A nanobody against a dynein light chain

Our starting design is a nanobody modelled against a largely helical face of probable dynein light chain 2, cytoplasmic, from Caenorhabditis elegans. All structures and outcomes here are computed predictions, untested by experiment.

The target: MSEEKIEVKETDMEDPQRDMVISVVREAQRLYNIDKDVAAFVKEELDKKFGATWHVICGKCFGSRVSYEMGHFILLKCNKVNVMIYKCGY

The starting design: EVQLVESGGGLVQPGGSLTLSCAASGFDSTFAYMAWYRQAPGKKRELVAGVLSDGRAQYMDSVKGRFTISRDNAKNSVYLQMNSLRAEDTAVYYCAAVSASDNADLYWGQGTLVTVSS

Computed backbone of the complex, before any changes:
């Protein structure tokens, strides 16, 4: 059932929060195959569970420069797609 | 004050079964995520299984098909059914929980020892 490999490329999250976020990403990828739908699902679940404001970027290749709340950043690689998740703002 | 208390650890023979339980007290809401971690001597602590509030579970590869995580949201409790135990499963098992709050407060239990040995 949960056989997709998800690699943690970079994070400052503690283990339980990191693993919870990975579980949400795995569910999103099980439900959707379009990057924007995956990003939307993950953002909405995190905002609902942990309050605003989370940001999610999904894509095969992108550059980024972001500011984020300490302890609330993770960059994942799910097969060939990168998923960047962070909390910042209201 | 939120506390997580593990129980159910002990000595068991290879091929045996064991059920771990973790009950939370001092928390009136449902945790967003509950999980079991384990740490064997000389090794890093690793996720064994985790479960979201809606029952979606994840497992480390080496325990798939042998371990089952479940939770009871009304009791804020999480359980780990461990079957077909092997010596490599010997570790201290820790319960962890993540709250559904703006800061994702994190909670850890004190751990319960599981020893798989003849």
């Amino acid at each position: 059932m949960s056989e997709e490999k998800i690699e943690v490329k970079e994070t400052d999250m503690e283990d339980p929060q990191r693993d919870m976020v990975i579980s949400v990403v795995r569910e999103a990828q099980r439900l959707y195959n379009i990057d924007k739908d995956v990003a939307a699902f993950v953002k909405e679940e995190l905002d609902k569970k942990f309050g605003a404001t989370w940001h999610v970027i999904c894509g095969k290749c992108f550059g980024s420069r972001v500011s984020y709340e300490m302890g609330h950043f993770i960059l994942l690689k799910c097969n060939k797609v990168n998923v960047m998740i962070y909390k910042c703002g209201y | 004050e939120v506390q997580l208390v593990e129980s159910g650890g002990g000595l068991v023979q290879p091929g045996g079964s064991l059920t771990l339980s973790c009950a939370a007290s001092g928390f009136d809401s449902t945790f967003a995520y509950m999980a079991w971690y384990r740490q064997a001597p000389g090794k890093k602590r690793e996720l064994v299984a985790g479960v979201l509030s809606d029952g979606r579970a994840q497992y480390m590869d080496s325990v798939k098909g042998r371990f089952t995580i479940s939770r009871d949201n009304a009791k804020n409790s999480v359980y780990l059914q461990m079957n077909s135990l092997r010596a490599e499963d010997t570790a201290v098992y820790y319960c962890a929980a993540v709250s559904a709050s703006d800061n994702a407060d994190l909670y850890w239990g004190q751990g319960t020892l599981v020893t798989v040995s003849s």

Numbering runs sequentially along each chain and follows no antibody scheme. The binder's Tyr37, Ala96, Val98, Leu106 and Trp108 gather around target Pro16, and Tyr37 also hydrogen bonds to target Asp19 and the backbone of Asp15. In CDR1, binder Ala32 rests on target Phe50, and Tyr33 on target Asp19 and Met20. CDR2 reaches target Ser23 and Glu27. This design is our first reference, the best so far, and every edit is made to the binder.

What happens if we change Ser99 to Ala in CDR3, where the serine only grazes target Phe50?

Prediction: The edit is predicted to improve binding slightly, and this mutant becomes the reference. Alanine is just as marginal against Phe50, and binder Gln58 eases off target Ser23, so the contacts do not explain the gain.

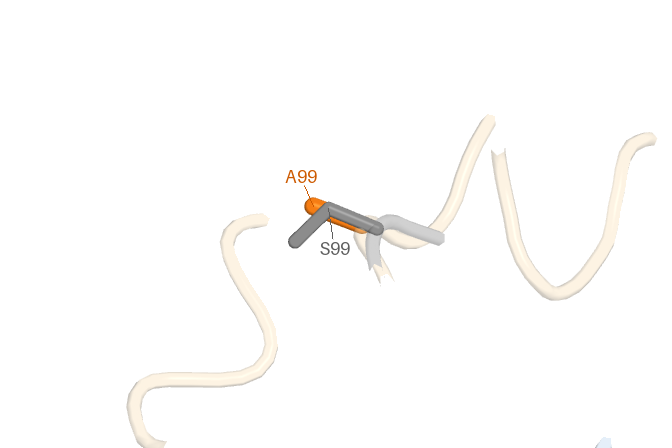
Ser99 to Ala, with the old side chain gray and the new one orange; target residues, blue in close-ups, are too distant to appear here. Throughout, dashed lines are the polar contacts of just the one model drawn; the description keeps to bonds found in a majority of the models.

What about Ala57 to Thr, Gln58 to Asp and Leu106 to Tyr together? In CDR2, Ala57 has no stable contact and Gln58 skims target Asp19, Ser23 and Arg26. In CDR3, Leu106 lies against target Glu14 and Pro16.

Prediction: Binding is predicted to improve, and all three edits enter the reference. Asp58 hydrogen bonds to target Ser23 and forms a salt bridge with Arg26. Tyr106 extends the leucine's contacts to target Gln17, which also gains a hydrogen bond from the backbone of binder Ala104. Thr57 stays unengaged. Charge pairing and the broader ring may both help, but we cannot divide the credit.

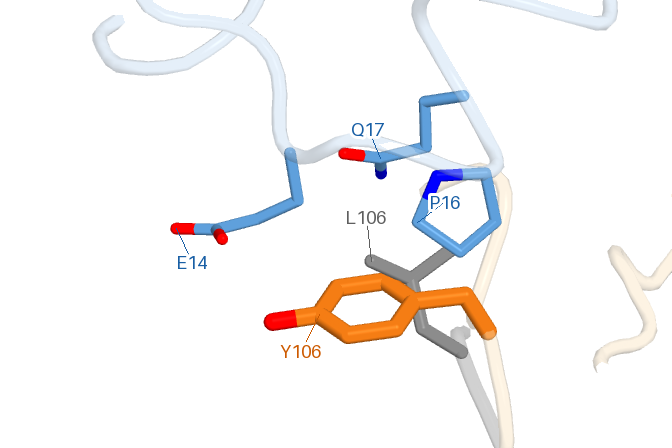
Leu106 to Tyr, with target Glu14, Pro16 and Gln17.

How do Asp58 to Trp, Asp102 to Asn and Tyr106 to Phe fare? Asp58 holds target Ser23 and Arg26, the Asp102 backbone bonds to target Lys87, and Tyr106 covers target Glu14, Pro16 and Gln17.

Prediction: Modelled binding is about the same, so the reference stands. Trp58 loses the polar bonds but lies against Arg26, Asn102 keeps the backbone bond, and Phe106 lets go of Gln17. An aromatic ring against arginine may partly replace a salt bridge.

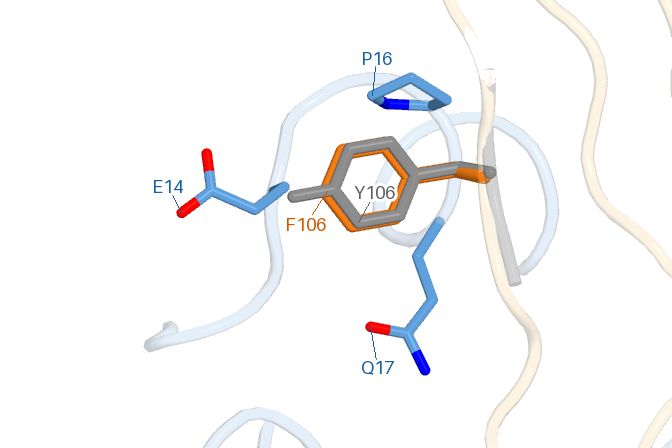
Tyr106 to Phe, with target Glu14, Pro16 and Gln17.

Suppose we change only Asp58 to Glu, lengthening the partner of target Ser23 and Arg26 by one carbon. What follows?

Prediction: This is predicted to impair binding, and we keep the reference. Glu58 retains the salt bridge but touches Ser23 without a hydrogen bond, and binder Tyr37 loses its bond to target Asp15. Since the charge is unchanged, reach and geometry probably matter.

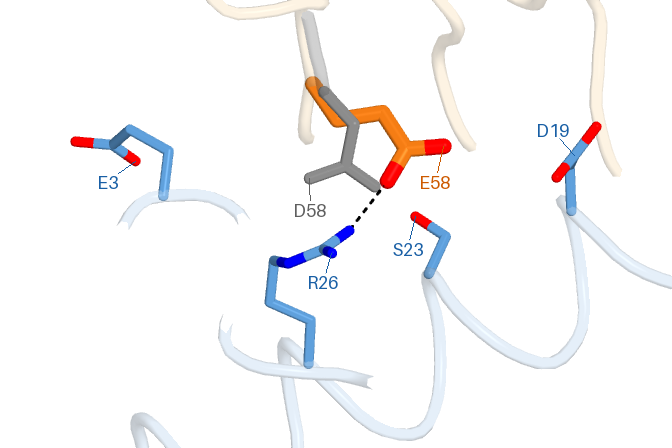
Asp58 to Glu, with target Glu3, Asp19, Ser23 and Arg26.

What would you expect from Asp54 to Lys, Ala100 to Asp and Ser101 to Phe? Asp54, in CDR2, sits near the like charge of target Glu27, while the other two, in CDR3, brush target Lys49 and Phe50.

Prediction: Expected binding hardly moves, and the edits are dropped. Lys54 finds another like charge, target Lys48. Phe101 bonds backbone to backbone with Lys49, while binder Asp58 loses its salt bridge. Gains and losses may cancel.

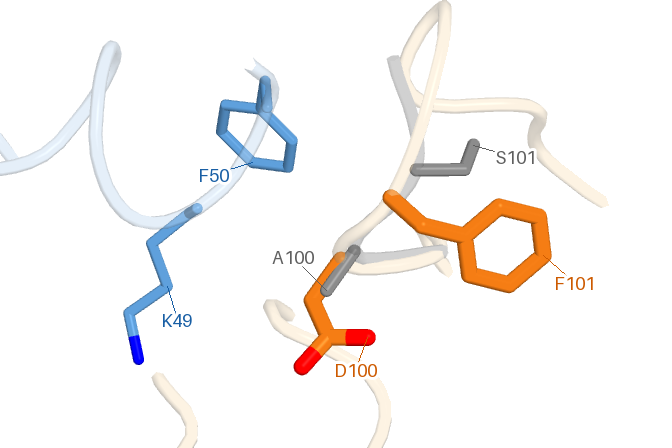
Ser101 to Phe and Ala100 to Asp, with target Lys49 and Phe50.

And if we make Asp54 to Ser, Ala99 to Ile and Ala100 to Gln? Asp54 again starts near target Glu27, with both alanines at the fringe of target Phe50 and Ala100 also near Lys49.

Prediction: No real change in binding is predicted, so the reference stays. Ser54 hydrogen bonds to Glu27 and Gln100 leans on Lys49, but binder Tyr37 loses its bond to target Asp15, perhaps offsetting them.

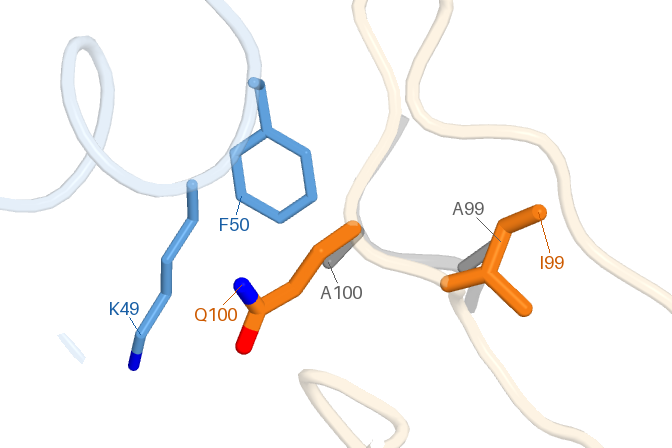
Ala100 to Gln and Ala99 to Ile, with target Lys49 and Phe50.

What does Asp58 to Lys do, reversing the charge of the residue that bonds to target Ser23 and Arg26?

Prediction: It is predicted to impair binding greatly and is discarded. The nanobody can no longer be placed reliably, so there are no new contacts to trust. Repulsion between lysine and Arg26 is a likely cause.

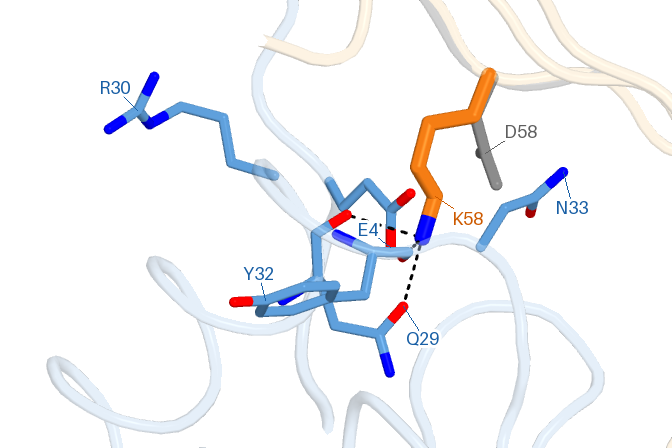
Asp58 to Lys, with the old binder laid onto the new pose, near target Glu4, Gln29, Arg30, Tyr32 and Asn33.

Where do Ser53 to Arg, Asp58 to Glu and Ala104 to Arg take us? Ser53 just reaches target Lys49, and Asp58 pairs with target Ser23 and Arg26. Ala104, in CDR3, touches target Phe50 and bonds through its backbone to Gln17.

Prediction: Together they are predicted to impair binding severely, and none is kept. The binder shifts, neither arginine finds a steady partner, and binder Ala32 leaves Phe50, although Glu58 keeps both polar bonds. The long, charged arginines may fit poorly, but Glu58 already carries a cost on its own.

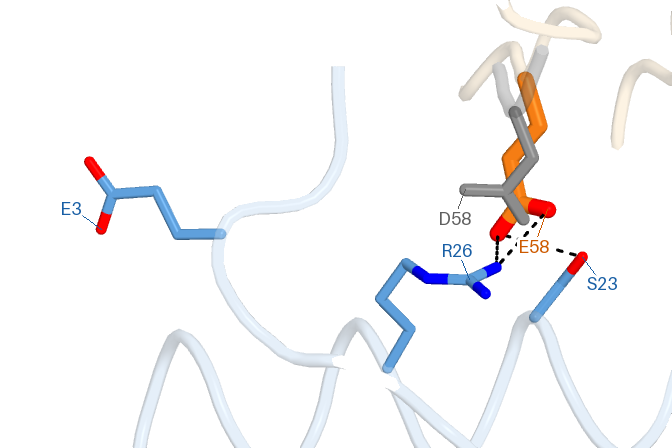
Asp58 to Glu, with target Glu3, Ser23 and Arg26.

Now take Tyr33 to Asn, Leu52 to Tyr and Val98 to Ala. Tyr33 covers target Asp19 and Met20, Leu52 sits on target Ser23 and Val24, and Val98 meets target Pro16, Met20 and Phe50. What is the effect?

Prediction: A large impairment of binding is predicted, with no dependable placement of the binder, so the reference holds. Shrinking positions 33 and 98 probably removes hydrophobic packing, and Tyr52 may crowd the helix. No single edit can be blamed.

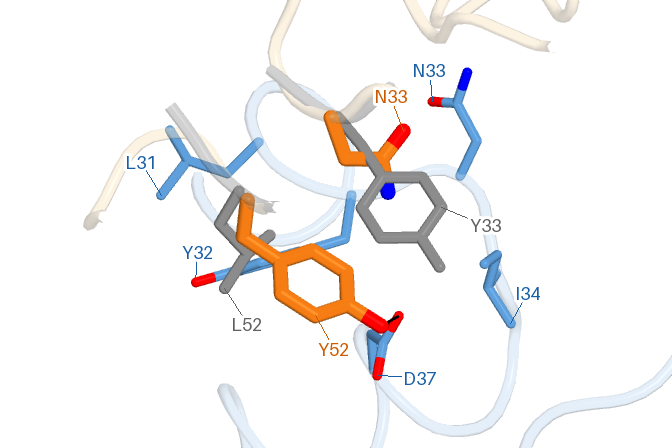
Leu52 to Tyr and Tyr33 to Asn, with the old binder laid onto the new pose, near target Leu31, Tyr32, Asn33, Ile34 and Asp37.

How about Asp102 to Ile alone, at the CDR3 position whose backbone bonds to target Lys87?

Prediction: Binding is computed to stay about level, and we leave the reference alone. Ile102 makes the same bond, which suggests that this contact asks little of the side chain.

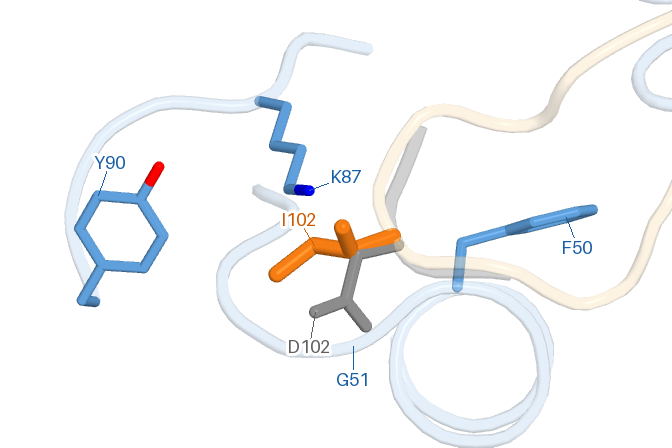
Asp102 to Ile, with target Phe50, Gly51, Lys87 and Tyr90.

What comes of Leu52 to Ser, Asp58 to Thr and Asp102 to Glu? On the target, Leu52 touches Ser23 and Val24, Asp58 engages Ser23 and Arg26, and Asp102 bonds to Lys87.

Prediction: These edits probably impair predicted binding, and they are set aside. Ser52 has no lasting contact, Thr58 merely skims target Glu3, and Glu102 preserves the backbone bond. A looser CDR2 hold on the helix is the plausible cost.

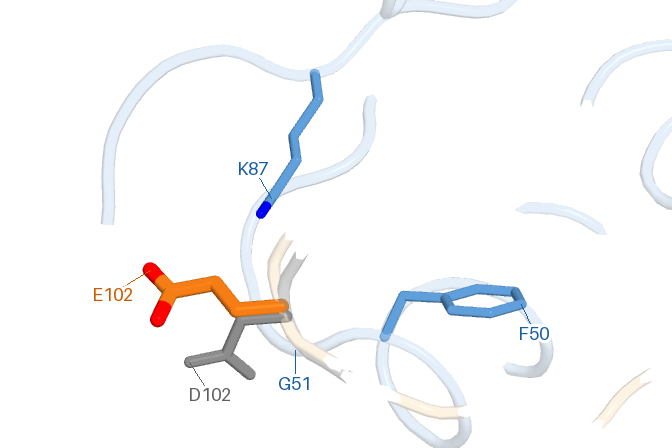
Asp102 to Glu, with target Phe50, Gly51 and Lys87.

What if the partner of target Ser23 and Arg26 keeps its size but turns neutral, through Asp58 to Asn?

Prediction: The swap is predicted to impair binding, so Asp58 remains. Asn58 still hydrogen bonds to Ser23 but loses Arg26. Taken with the glutamate result, this suggests that both charge and short reach help aspartate.

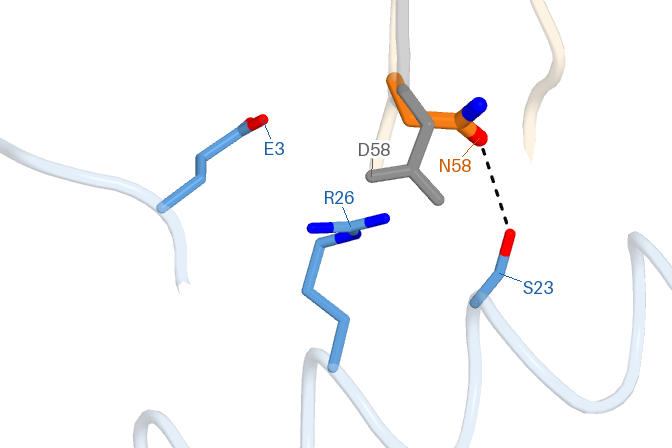
Asp58 to Asn, with target Glu3, Ser23 and Arg26.

What happens with Ala99 to Ser, restoring the original residue where alanine scarcely reaches target Phe50?

Prediction: Predicted binding is essentially unchanged, and the reference keeps Ala99. Serine is equally peripheral, so the slight earlier gain seems to reflect no strong preference.

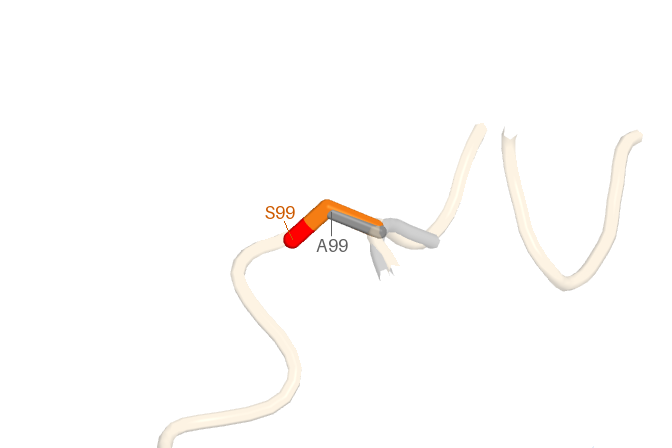
Ala99 to Ser, with no target residue near enough to draw.

Ser101 lightly touches target Lys49 and Phe50. How does Ser101 to Met compare?

Prediction: The mutant roughly ties the reference in modelled binding and is not adopted. Met101 only grazes Lys49, so its added hydrophobic surface apparently goes unused.

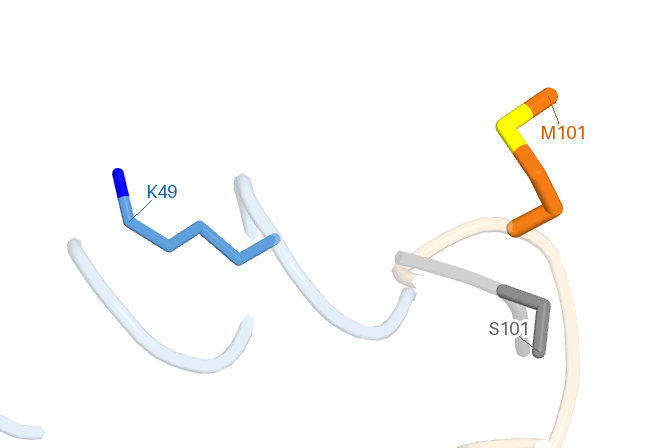
Ser101 to Met, with target Lys49.

And next door, where alanine brushes the same target Lys49 and Phe50, what of Ala100 to Ser?

Prediction: Little difference in binding is expected, and the reference stands. Ser100 stays on the fringe, probably too exposed to matter. Elsewhere, binder Arg56 and Asp58 gain salt bridges to target Glu3 and Arg30 respectively, without evident benefit.

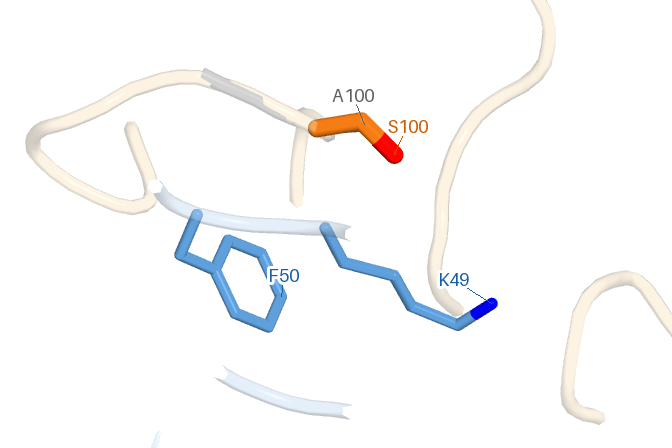
Ala100 to Ser, with target Lys49 and Phe50.

Consider Thr30 to Asn, Asp58 to Glu and Ser101 to Ala. Thr30, in CDR1, has no regular partner, Asp58 bonds to target Ser23 and Arg26, and Ser101 skirts target Lys49 and Phe50. Which way does this go?

Prediction: The combination is predicted to impair binding and is left behind. Glu58 keeps both polar bonds, Ala101 gains a backbone bond with Lys49, and Asn30 stays free. However, binder Tyr37 and Ala104 lose their bonds to target Asp15 and Gln17. Every Glu58 mutant so far loses that Tyr37 bond, so the longer acid may nudge the binder.

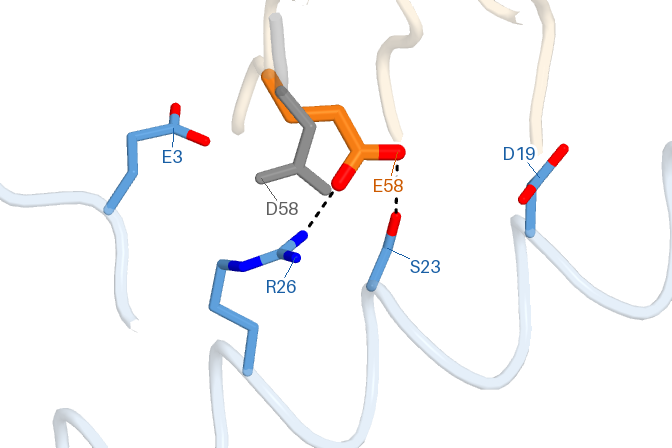
Asp58 to Glu, with target Glu3, Asp19, Ser23 and Arg26.

What do you make of Ser29 to Gly, Asp102 to Pro and Ala104 to Met? Ser29, in CDR1, has no stable contact. The backbones of Asp102 and Ala104 bond to target Lys87 and Gln17, and Ala104 also touches target Phe50.

Prediction: These edits are predicted to improve binding, and the mutant becomes the reference. Both backbone bonds survive, Gly29 remains unengaged, and Met104 nestles among target Met13, Gln17, Phe50, Trp54 and His72. Flexible, nonpolar methionine plausibly fills a hollow that alanine cannot, and proline may stiffen the loop, though no edit here is tested alone.

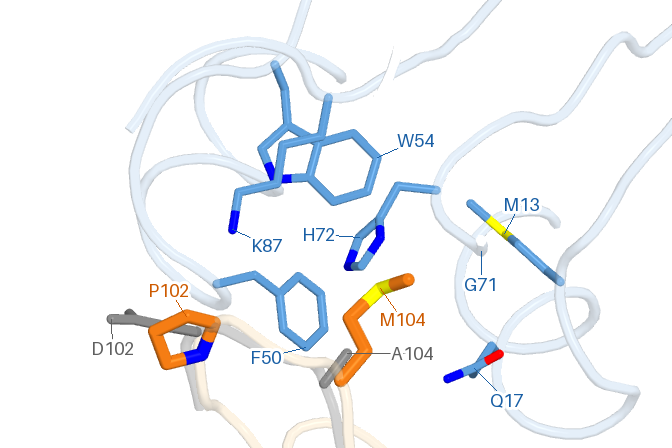
Ala104 to Met and Asp102 to Pro, with target Met13, Gln17, Phe50, Trp54, His72 and Lys87.

This mutant is the best overall, and it is predicted to bind far better than the start. It carries Ser29 to Gly, Ala57 to Thr, Gln58 to Asp, Ser99 to Ala, Asp102 to Pro, Ala104 to Met and Leu106 to Tyr.

The final design: EVQLVESGGGLVQPGGSLTLSCAASGFDGTFAYMAWYRQAPGKKRELVAGVLSDGRTDYMDSVKGRFTISRDNAKNSVYLQMNSLRAEDTAVYYCAAVAASPNMDYYWGQGTLVTVSS

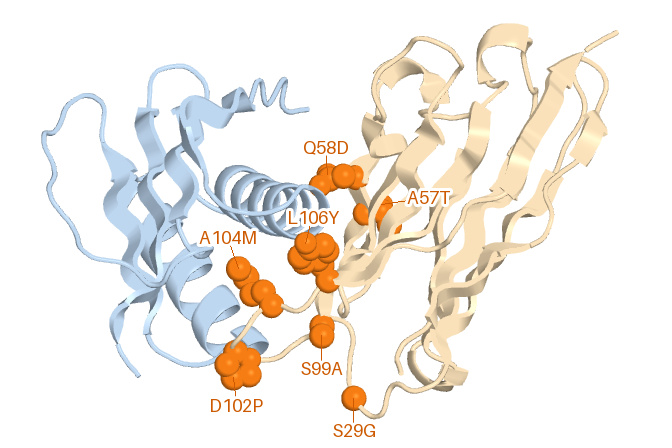
The whole final complex, target pale blue and binder pale orange, with side chains that differ from the start as orange spheres.

So what does this target want? The predictions favor a nonpolar and aromatic cover over its Pro16, Met20 and Val24, supplied by binder Tyr33, Leu52, Ala96, Val98, Tyr106 and Trp108, with Tyr37 hydrogen bonding alongside. At binder position 58 they favor aspartate, a short acid facing target Ser23 and Arg26. Only tryptophan, accompanied by other edits, keeps pace with it. They appear to favor methionine at binder position 104, reaching toward target Phe50 and Trp54, while position 102 contributes through its backbone and accepts varied side chains.

Binder positions 54 and 99 to 101 make little difference to predicted binding. The choices to avoid are glutamate, asparagine and above all lysine at 58. On the less direct evidence of combined edits, the predictions also discourage arginines at 53 and 104, replacing Leu52, and shrinking Tyr33 and Val98.